Designing an antibody Fv against an HTH RpiR-type domain-containing protein from Chloroflexota

The target sequence: MFLGDPSLTLPASSQAHAESRRPKEVSMFKERIAQHYARLGRNQKRIADFLTQEYREAAFMNGSAVSQRLDVDPATVTRLAQRLGYAGYPELLREIQELVKQELKAAYG

The starting heavy (HC) and light (LC) variable domains, each numbered sequentially: VH: DVQLQESGPGLVKPSQSLSLTCTVTGYLDDKYNHYNWIRQFPGNKLEWMGYIHYLGITEYNPSLKSRISITRDTSKNQFFLQLNSVTTEDTATYYCAIDYYNTDYWGQGTLVTVSA VL: DIVLTQSPTIMSVSPGEKVTLTCSASSSVDTDDLYWYQQKPGSSPKVWIYSASKLLSGVPARFSGSGSGTSYSLTISSMEAEDAASYFCLQDEYAPPTFGGGTKLELK

A model of the two together, with the target as the first chain:
Amino acid sequence: MFLGDPSLTLPASSQAHAESRRPKEVSMFKERIAQHYARLGRNQKRIADFLTQEYREAAFMNGSAVSQRLDVDPATVTRLAQRLGYAGYPELLREIQELVKQELKAAYG
Amino acid sequence: DVQLQESGPGLVKPSQSLSLTCTVTGYLDDKYNHYNWIRQFPGNKLEWMGYIHYLGITEYNPSLKSRISITRDTSKNQFFLQLNSVTTEDTATYYCAIDYYNTDYWGQGTLVTVSA
Amino acid sequence: DIVLTQSPTIMSVSPGEKVTLTCSASSSVDTDDLYWYQQKPGSSPKVWIYSASKLLSGVPARFSGSGSGTSYSLTISSMEAEDAASYFCLQDEYAPPTFGGGTKLELK
């Protein structure tokens, strides 16, 4: 199973009715970030920007790796996830990973 | 090394608009930056006015929201403040600033006096 | 808006004395989102302490920051002439970011 993005192997398959099925319920973290962005602190915004722009890279990164990459306190990564409505970063990460998995499925079937 | 310089008229009449330019020179990684305007009143009180995000999203201080506009020209490495319907209470030194990691870069400031 | 209150407005201190500046918040602020700025006359403010207690590179070790919740302080262990400046706290946890009113620190 590839852990990367959506454009990878496995035979592509078309959806029977694409208009009635949308992936937005599965990939909610970007929507939550958009809804909360104005109320995030400075470092939380930096983390949120990274997660939305580089989610394929972030899918391989625990909270410590994110904190080191962005030079932020590990606690800030946790508090961002909680402010977005997750229990902590591991739950947010799982949702990021699910988006990547869905993209791989859409690309290869 | 990054440098910021504010420019624009130093005197504005009441009810008119205040327009300032921040010119950025030097290299700064452009991703994830917030391009801010902050003002400092006589008596030294500082007020964050708003920013434009590197992707063009803006956030404004609610106290100014009906009067303020911040825009950016990435091709000229500039960003702009417009404050409408000014009064003498808008007299202040205006700073532009860019957030960067755990610090920020500020211009030297420009005094704008609102007077009849 | 979160109101940050700094007092006194002006403080005069002799060389070598310990200085403590305070910043009180109207509601709790996360330490990660509490900054201190130094501003000298004729210059723009610059970050001095970030995350409540972490010194920016180049800040003398005689400076320290502490606090949590609604109460924060900046301490200079031994006043030097170059430390005379205005000091502002800033919270950036809740929009809009807000500054304290500042304390002007003067050398006696």

Every structure and binding outcome here is a computed prediction, with no experimental measurement behind it.

Design 1. The changes are HC D104Y and LC D33W. HC Asp104 forms a salt bridge with the target's Arg42, while LC Asp33 only grazes target Gly41 and Arg42. The substitutions are predicted to reduce affinity sharply. No reliable pose emerges, but trading acids for bulky aromatics around an arginine plausibly costs both charge pairing and room.

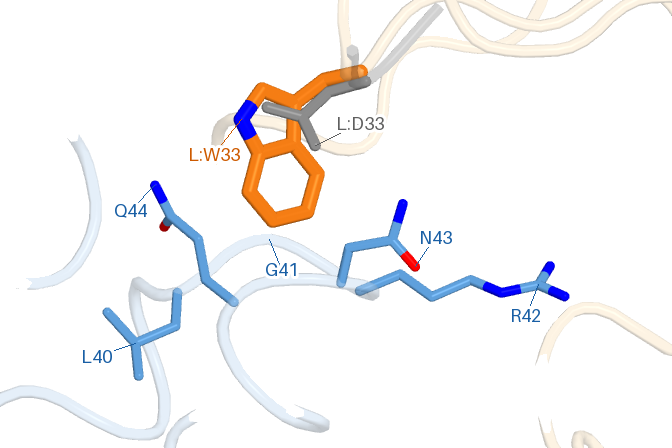
LC D33W overlaid on the parent's pose near target Gly41, Arg42 and Asn43, with the old side chain gray, the new one orange and target residues blue. Throughout, dashed lines are the polar contacts of just the one model drawn; the text follows the consensus of the predictions, so the two can differ.

Design 2. Next come HC Y32E and HC D104E. Tyr32 rests against target Asp49 and Phe50 and hydrogen bonds to Glu54, and Asp104 pairs with Arg42. The predicted outcome for target engagement is a loss. Glu104 keeps the salt bridge, but Glu32 finds no lasting partner, and neighboring HC Lys31 loses its bridge to target Glu54. The likelier culprit is Y32E, which replaces a packing ring with a negative charge beside target acids.

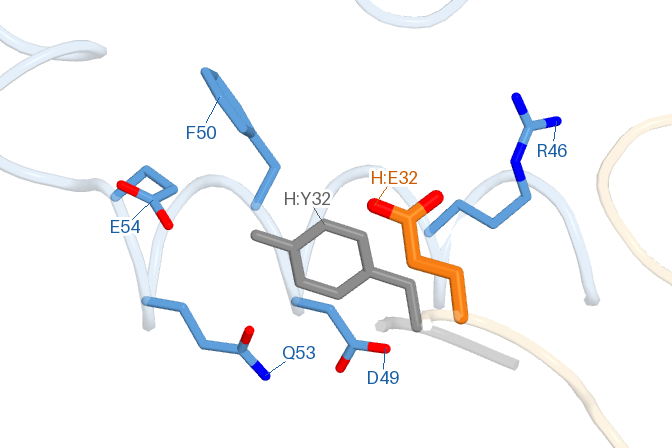
HC Y32E with target Asp49, Phe50 and Glu54.

Design 3. HC Y100E is paired with LC D33Y. Tyr100 has no consistent target contact, and Asp33 sits at the edge of target Gly41 and Arg42. This variant should bind less tightly than the parent. Its placement is uncertain. A large ring may again crowd LC position 33, or Tyr100 may support its own loop.

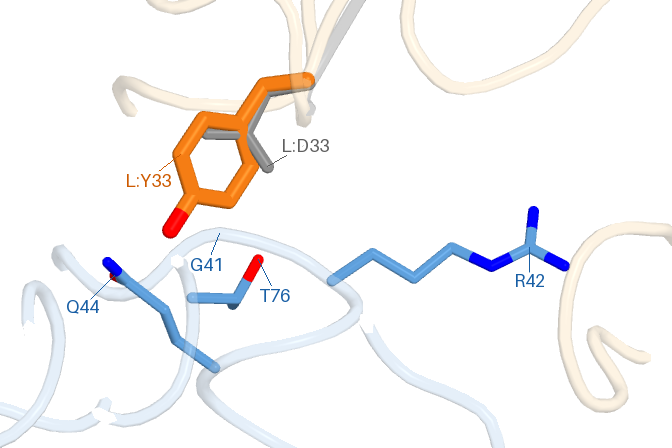
LC D33Y overlaid on the parent's pose near target Gly41 and Arg42.

Design 4. This design combines HC H53V and LC Y35S. His53 packs against and hydrogen bonds to target Asp49, while Tyr35 brushes target Arg42 and Asn43. The substitutions greatly weaken predicted affinity. There is no dependable pose to inspect, though valine cannot supply histidine's hydrogen bond and serine gives up the ring near Arg42.

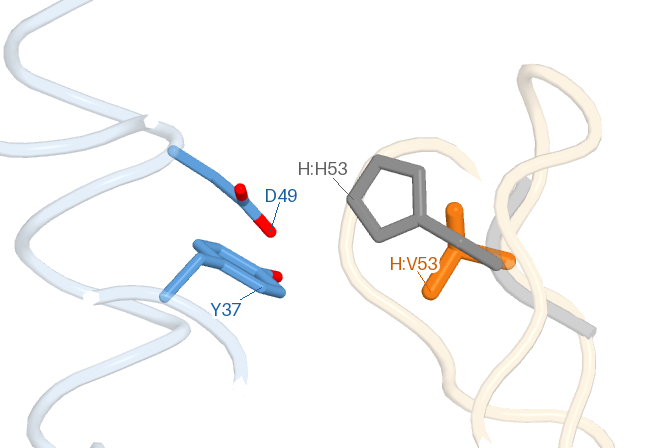
HC H53V overlaid on the parent's pose with target Tyr37 and Asp49.

Design 5. The changes are HC N102D and LC Y35L. Both old residues lightly touch target Arg42 and Asn43, and Asn102 also reaches Asp71. The computed result is a loss of engagement. Leu35 still skims Arg42, but Asp102 now sits close to target Asp71, so repulsion between the acids is a reasonable explanation.

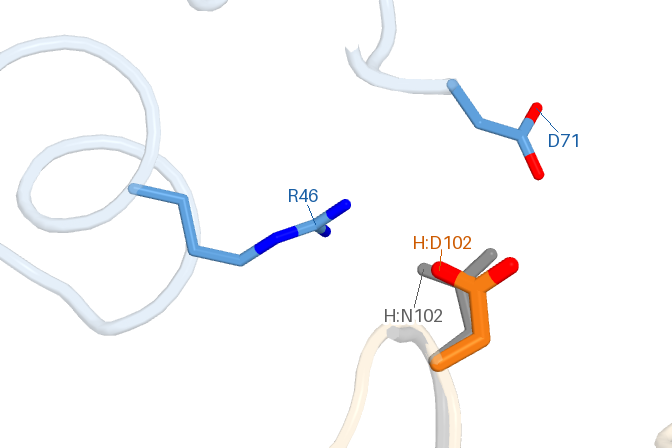
HC N102D with target Arg46 and Asp71, the parent overlaid on the new pose.

Design 6. Here LC D32Q joins LC Y35D. Asp32 hydrogen bonds to target Thr76 and forms a salt bridge with Arg79, though it lies near the like charge of Asp73. Tyr35 borders target Arg42 and Asn43. The variant is expected to bind much less tightly than the parent, and it cannot be placed with confidence. Every design that replaces Tyr35 has fared poorly, suggesting that its ring matters, although it never changes alone.

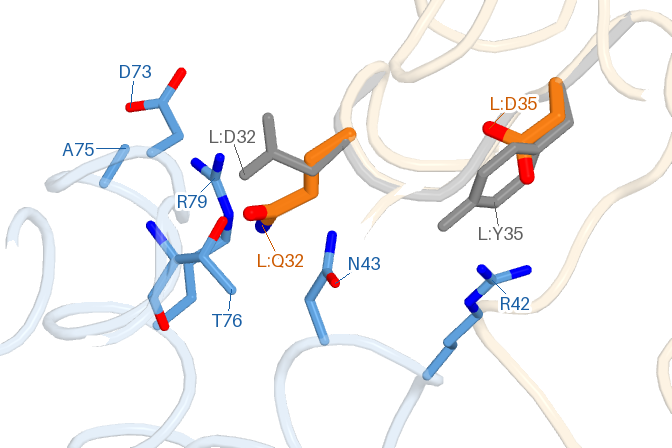
LC D32Q and Y35D overlaid on the parent's pose near target Arg42, Asn43, Thr76 and Arg79.

Design 7. Leucine goes in through HC H34L and HC N102L. His34 hydrogen bonds to target Tyr37 and leans on Lys45, while Asn102 just reaches target Arg42, Asn43 and Asp71. The substitutions are predicted to cut affinity severely. The pose is unresolved, but leucine cannot make side-chain hydrogen bonds and probably suits these polar surroundings poorly.

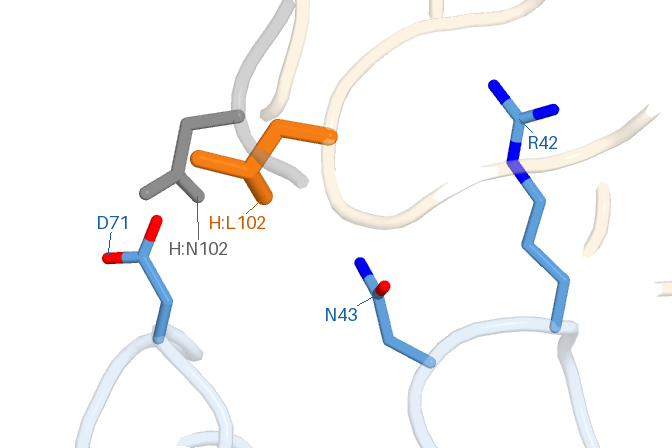
HC N102L with target Arg42, Asn43 and Asp71.

Design 8. HC H53Y comes with HC Y100G. His53 engages target Asp49, and Tyr100 makes no stable target contact. The modelled outcome is a large loss, with no trustworthy pose. Neither valine nor tyrosine has served in place of His53, hinting that both its size and its polarity count. Glycine at position 100 could also loosen the third HC loop.

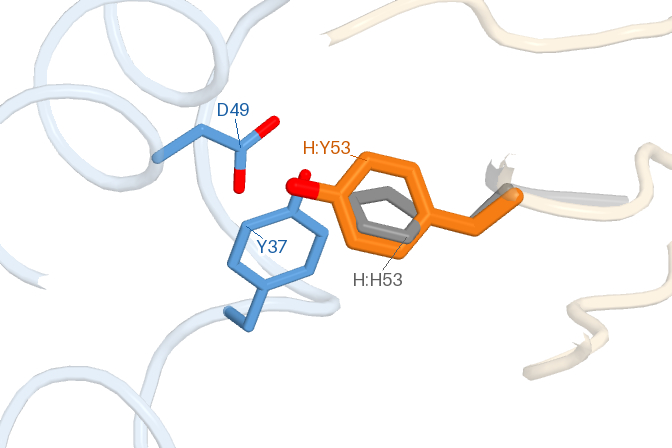
HC H53Y overlaid on the parent's pose with target Tyr37 and Asp49.

Design 9. The changes are HC Y54G and LC D32S. Tyr54 grazes target Gln53, and Asp32 binds target Thr76 and Arg79 while sitting near Asp73. This variant should bind about as well as the parent, which stays in place. Gly54 makes no lasting contact, and Ser32 only brushes target Asn43 and Thr76. Relief from Asp73 may offset the lost salt bridge. That tolerance also casts more suspicion on Y35D in design 6.

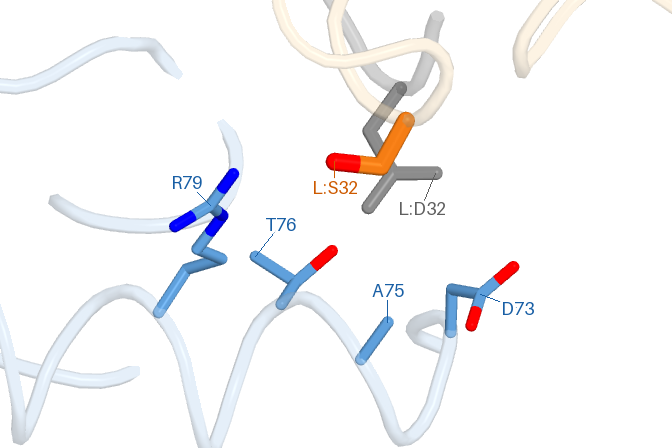
LC D32S with target Asp73, Thr76 and Arg79.

Design 10. HC I57P is paired with LC D33T. Ile57 has no regular target partner, and Asp33 lightly touches target Gly41 and Arg42. The substitutions greatly enhance predicted affinity, and both carry forward in the new parent. Neither new residue holds a steady contact, but hydrogen bonds appear elsewhere: from the HC Tyr101 backbone to target Arg46, from HC Asn102 to target Asp71, and from LC Asp92 to the target's Arg42 backbone. Proline may stiffen its loop, and a small, neutral threonine may let its neighbors settle where aromatics did not. Their shares cannot be separated.

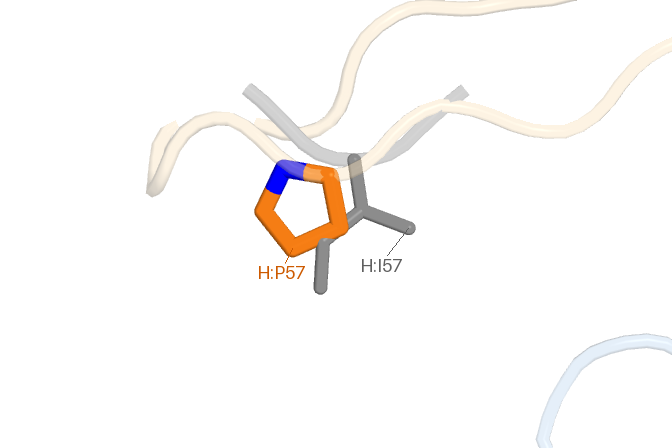
HC I57P, with no target residue close enough to be drawn.

Design 11. Next are HC Y51Q and HC N102K. Tyr51 packs against and hydrogen bonds to target Lys45, and Asn102 hydrogen bonds to target Asp71. The predicted outcome is weaker engagement. Gln51 keeps the hydrogen bond but not the packing. Lys102 gains a salt bridge to Asp71, yet adjacent HC Tyr101 loses its backbone bond to target Arg46 and its packing on Leu70. The new charge pair apparently does not repay those losses.

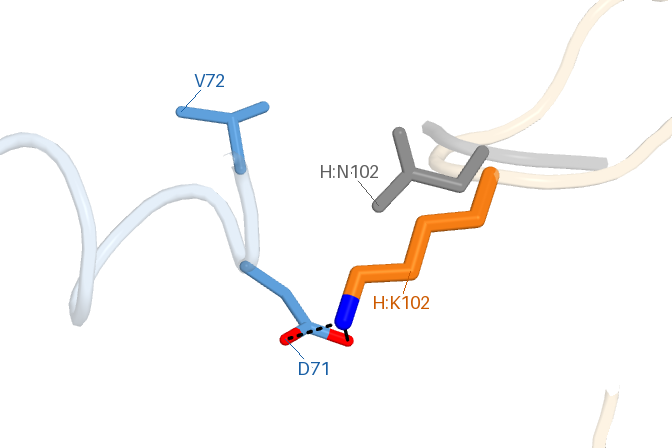
HC N102K with target Asp71 and Val72, the parent overlaid on the new pose.

Design 12. This design makes HC N33A and LC D30Y. Asn33 has no persistent target contact, while Asp30 packs against target Arg79 and forms a salt bridge with it. The variant should bind more tightly than the parent, and it becomes the parent with both changes. Ala33 stays clear of the target, and Tyr30 packs on Arg79. An aromatic ring can pair well with arginine, but the contacts do not fully explain the gain, since HC Asp99 also loses its packing and salt bridge with target Arg42.

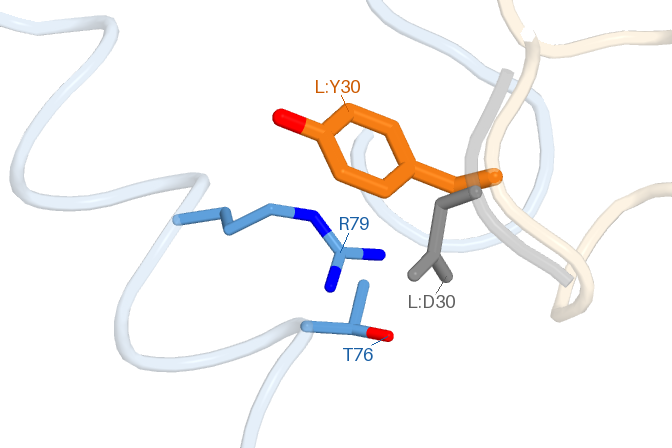
LC D30Y with target Thr76 and Arg79.

Design 13. The changes are HC Y101G and LC Y94S. Tyr101 lies against target Arg46 and Leu70, with its backbone hydrogen bonded to Arg42 and Arg46. Tyr94 has no steady target contact. The substitutions lower predicted affinity. Ser94 remains unengaged, and Gly101 keeps only the bond to Arg42. The pose shifts and HC Tyr32 slips off target Arg46 and Phe50, suggesting that the Tyr101 ring helps seat the heavy chain.

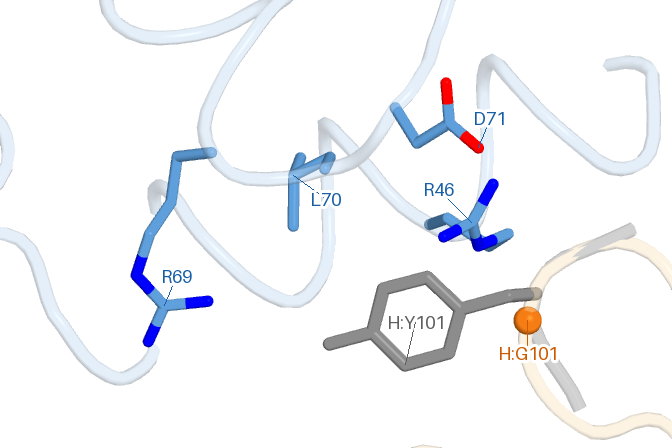
HC Y101G with target Arg46, Leu70 and Asp71.

Design 14. HC H34F is combined with HC Y101G. His34 contacts target Tyr37 and Lys45, and Tyr101 engages target Arg42, Arg46 and Leu70. The computed outcome is a steep loss. Phe34 still packs on Lys45 but cannot hydrogen bond to Tyr37, and Gly101 merely grazes target Asn43 and Arg46. The binder shifts, and HC Asn102 lets go of target Asp71. The deeper drop than in design 13 suggests that His34's polarity matters, consistent with design 7.

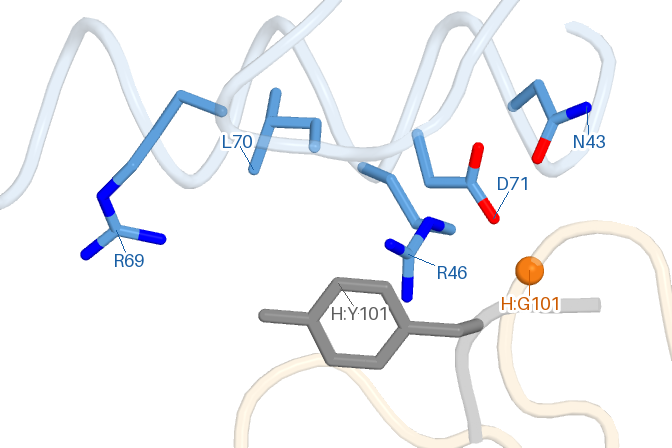
HC Y101G with target Asn43, Arg46 and Leu70.

Design 15. The changes are HC L55G and HC G56D. Leu55 rests on target Gln53, while Gly56 makes no consistent contact. This variant is expected to bind less tightly than the parent. Neither new residue engages the target, and the pose moves, costing HC Lys31 its salt bridge to target Glu54 and HC His53 its packing on Asp49. Leu55 may brace this edge, or the loop may need glycine's flexibility at position 56.

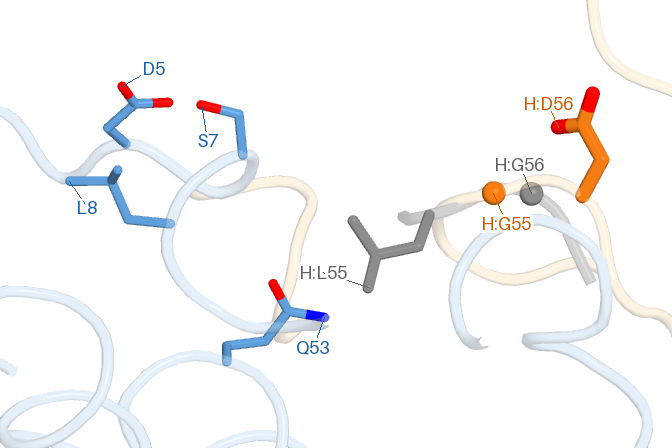
HC L55G and G56D with target Asp5, Ser7, Leu8 and Gln53.

The best overall is design 12, carrying HC N33A, HC I57P, LC D30Y and LC D33T. It has a confidently modelled interface and is predicted to bind far better than the start.

Its sequence: VH: DVQLQESGPGLVKPSQSLSLTCTVTGYLDDKYAHYNWIRQFPGNKLEWMGYIHYLGPTEYNPSLKSRISITRDTSKNQFFLQLNSVTTEDTATYYCAIDYYNTDYWGQGTLVTVSA VL: DIVLTQSPTIMSVSPGEKVTLTCSASSSVYTDTLYWYQQKPGSSPKVWIYSASKLLSGVPARFSGSGSGTSYSLTISSMEAEDAASYFCLQDEYAPPTFGGGTKLELK

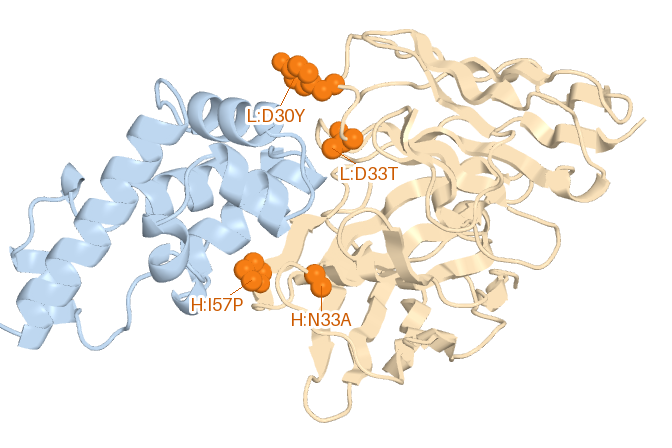
The whole final complex, with the target pale blue, the binder pale orange and side chains that differ from the start as orange spheres.

So what does this target want? Because changes came in pairs, most single-position preferences are inferences. Along the target's Lys45 to Gln53 helix, the predictions favor aromatic packing: HC Tyr32 against Arg46, Asp49, Phe50 and nearby Leu70, HC Tyr101 against Arg46 and Leu70, and HC Tyr51 against Lys45. They favor histidines at HC 34 and 53 for hydrogen bonds to target Tyr37 and Asp49, with HC Leu55 on Gln53 and HC Lys31 opposite Glu54.

Target Arg42 is held by LC Tyr35, LC Asp92 and the backbone of HC residues 101 and 103. Target Asp71 appears best met by a compact, neutral hydrogen-bonding residue, HC Asn102. Target Arg79 accepts a tyrosine at LC 30 alongside LC Asp32, where serine also seems tolerated. Small, neutral threonine at LC 33 and proline at HC 57, which packs on target Asp5 in the final model, go with the largest predicted gain.

The predictions argue against large rings at LC 33, acids at HC 32 or 102, nonpolar replacements for the histidines, and removing the tyrosines at HC 101 or LC 35.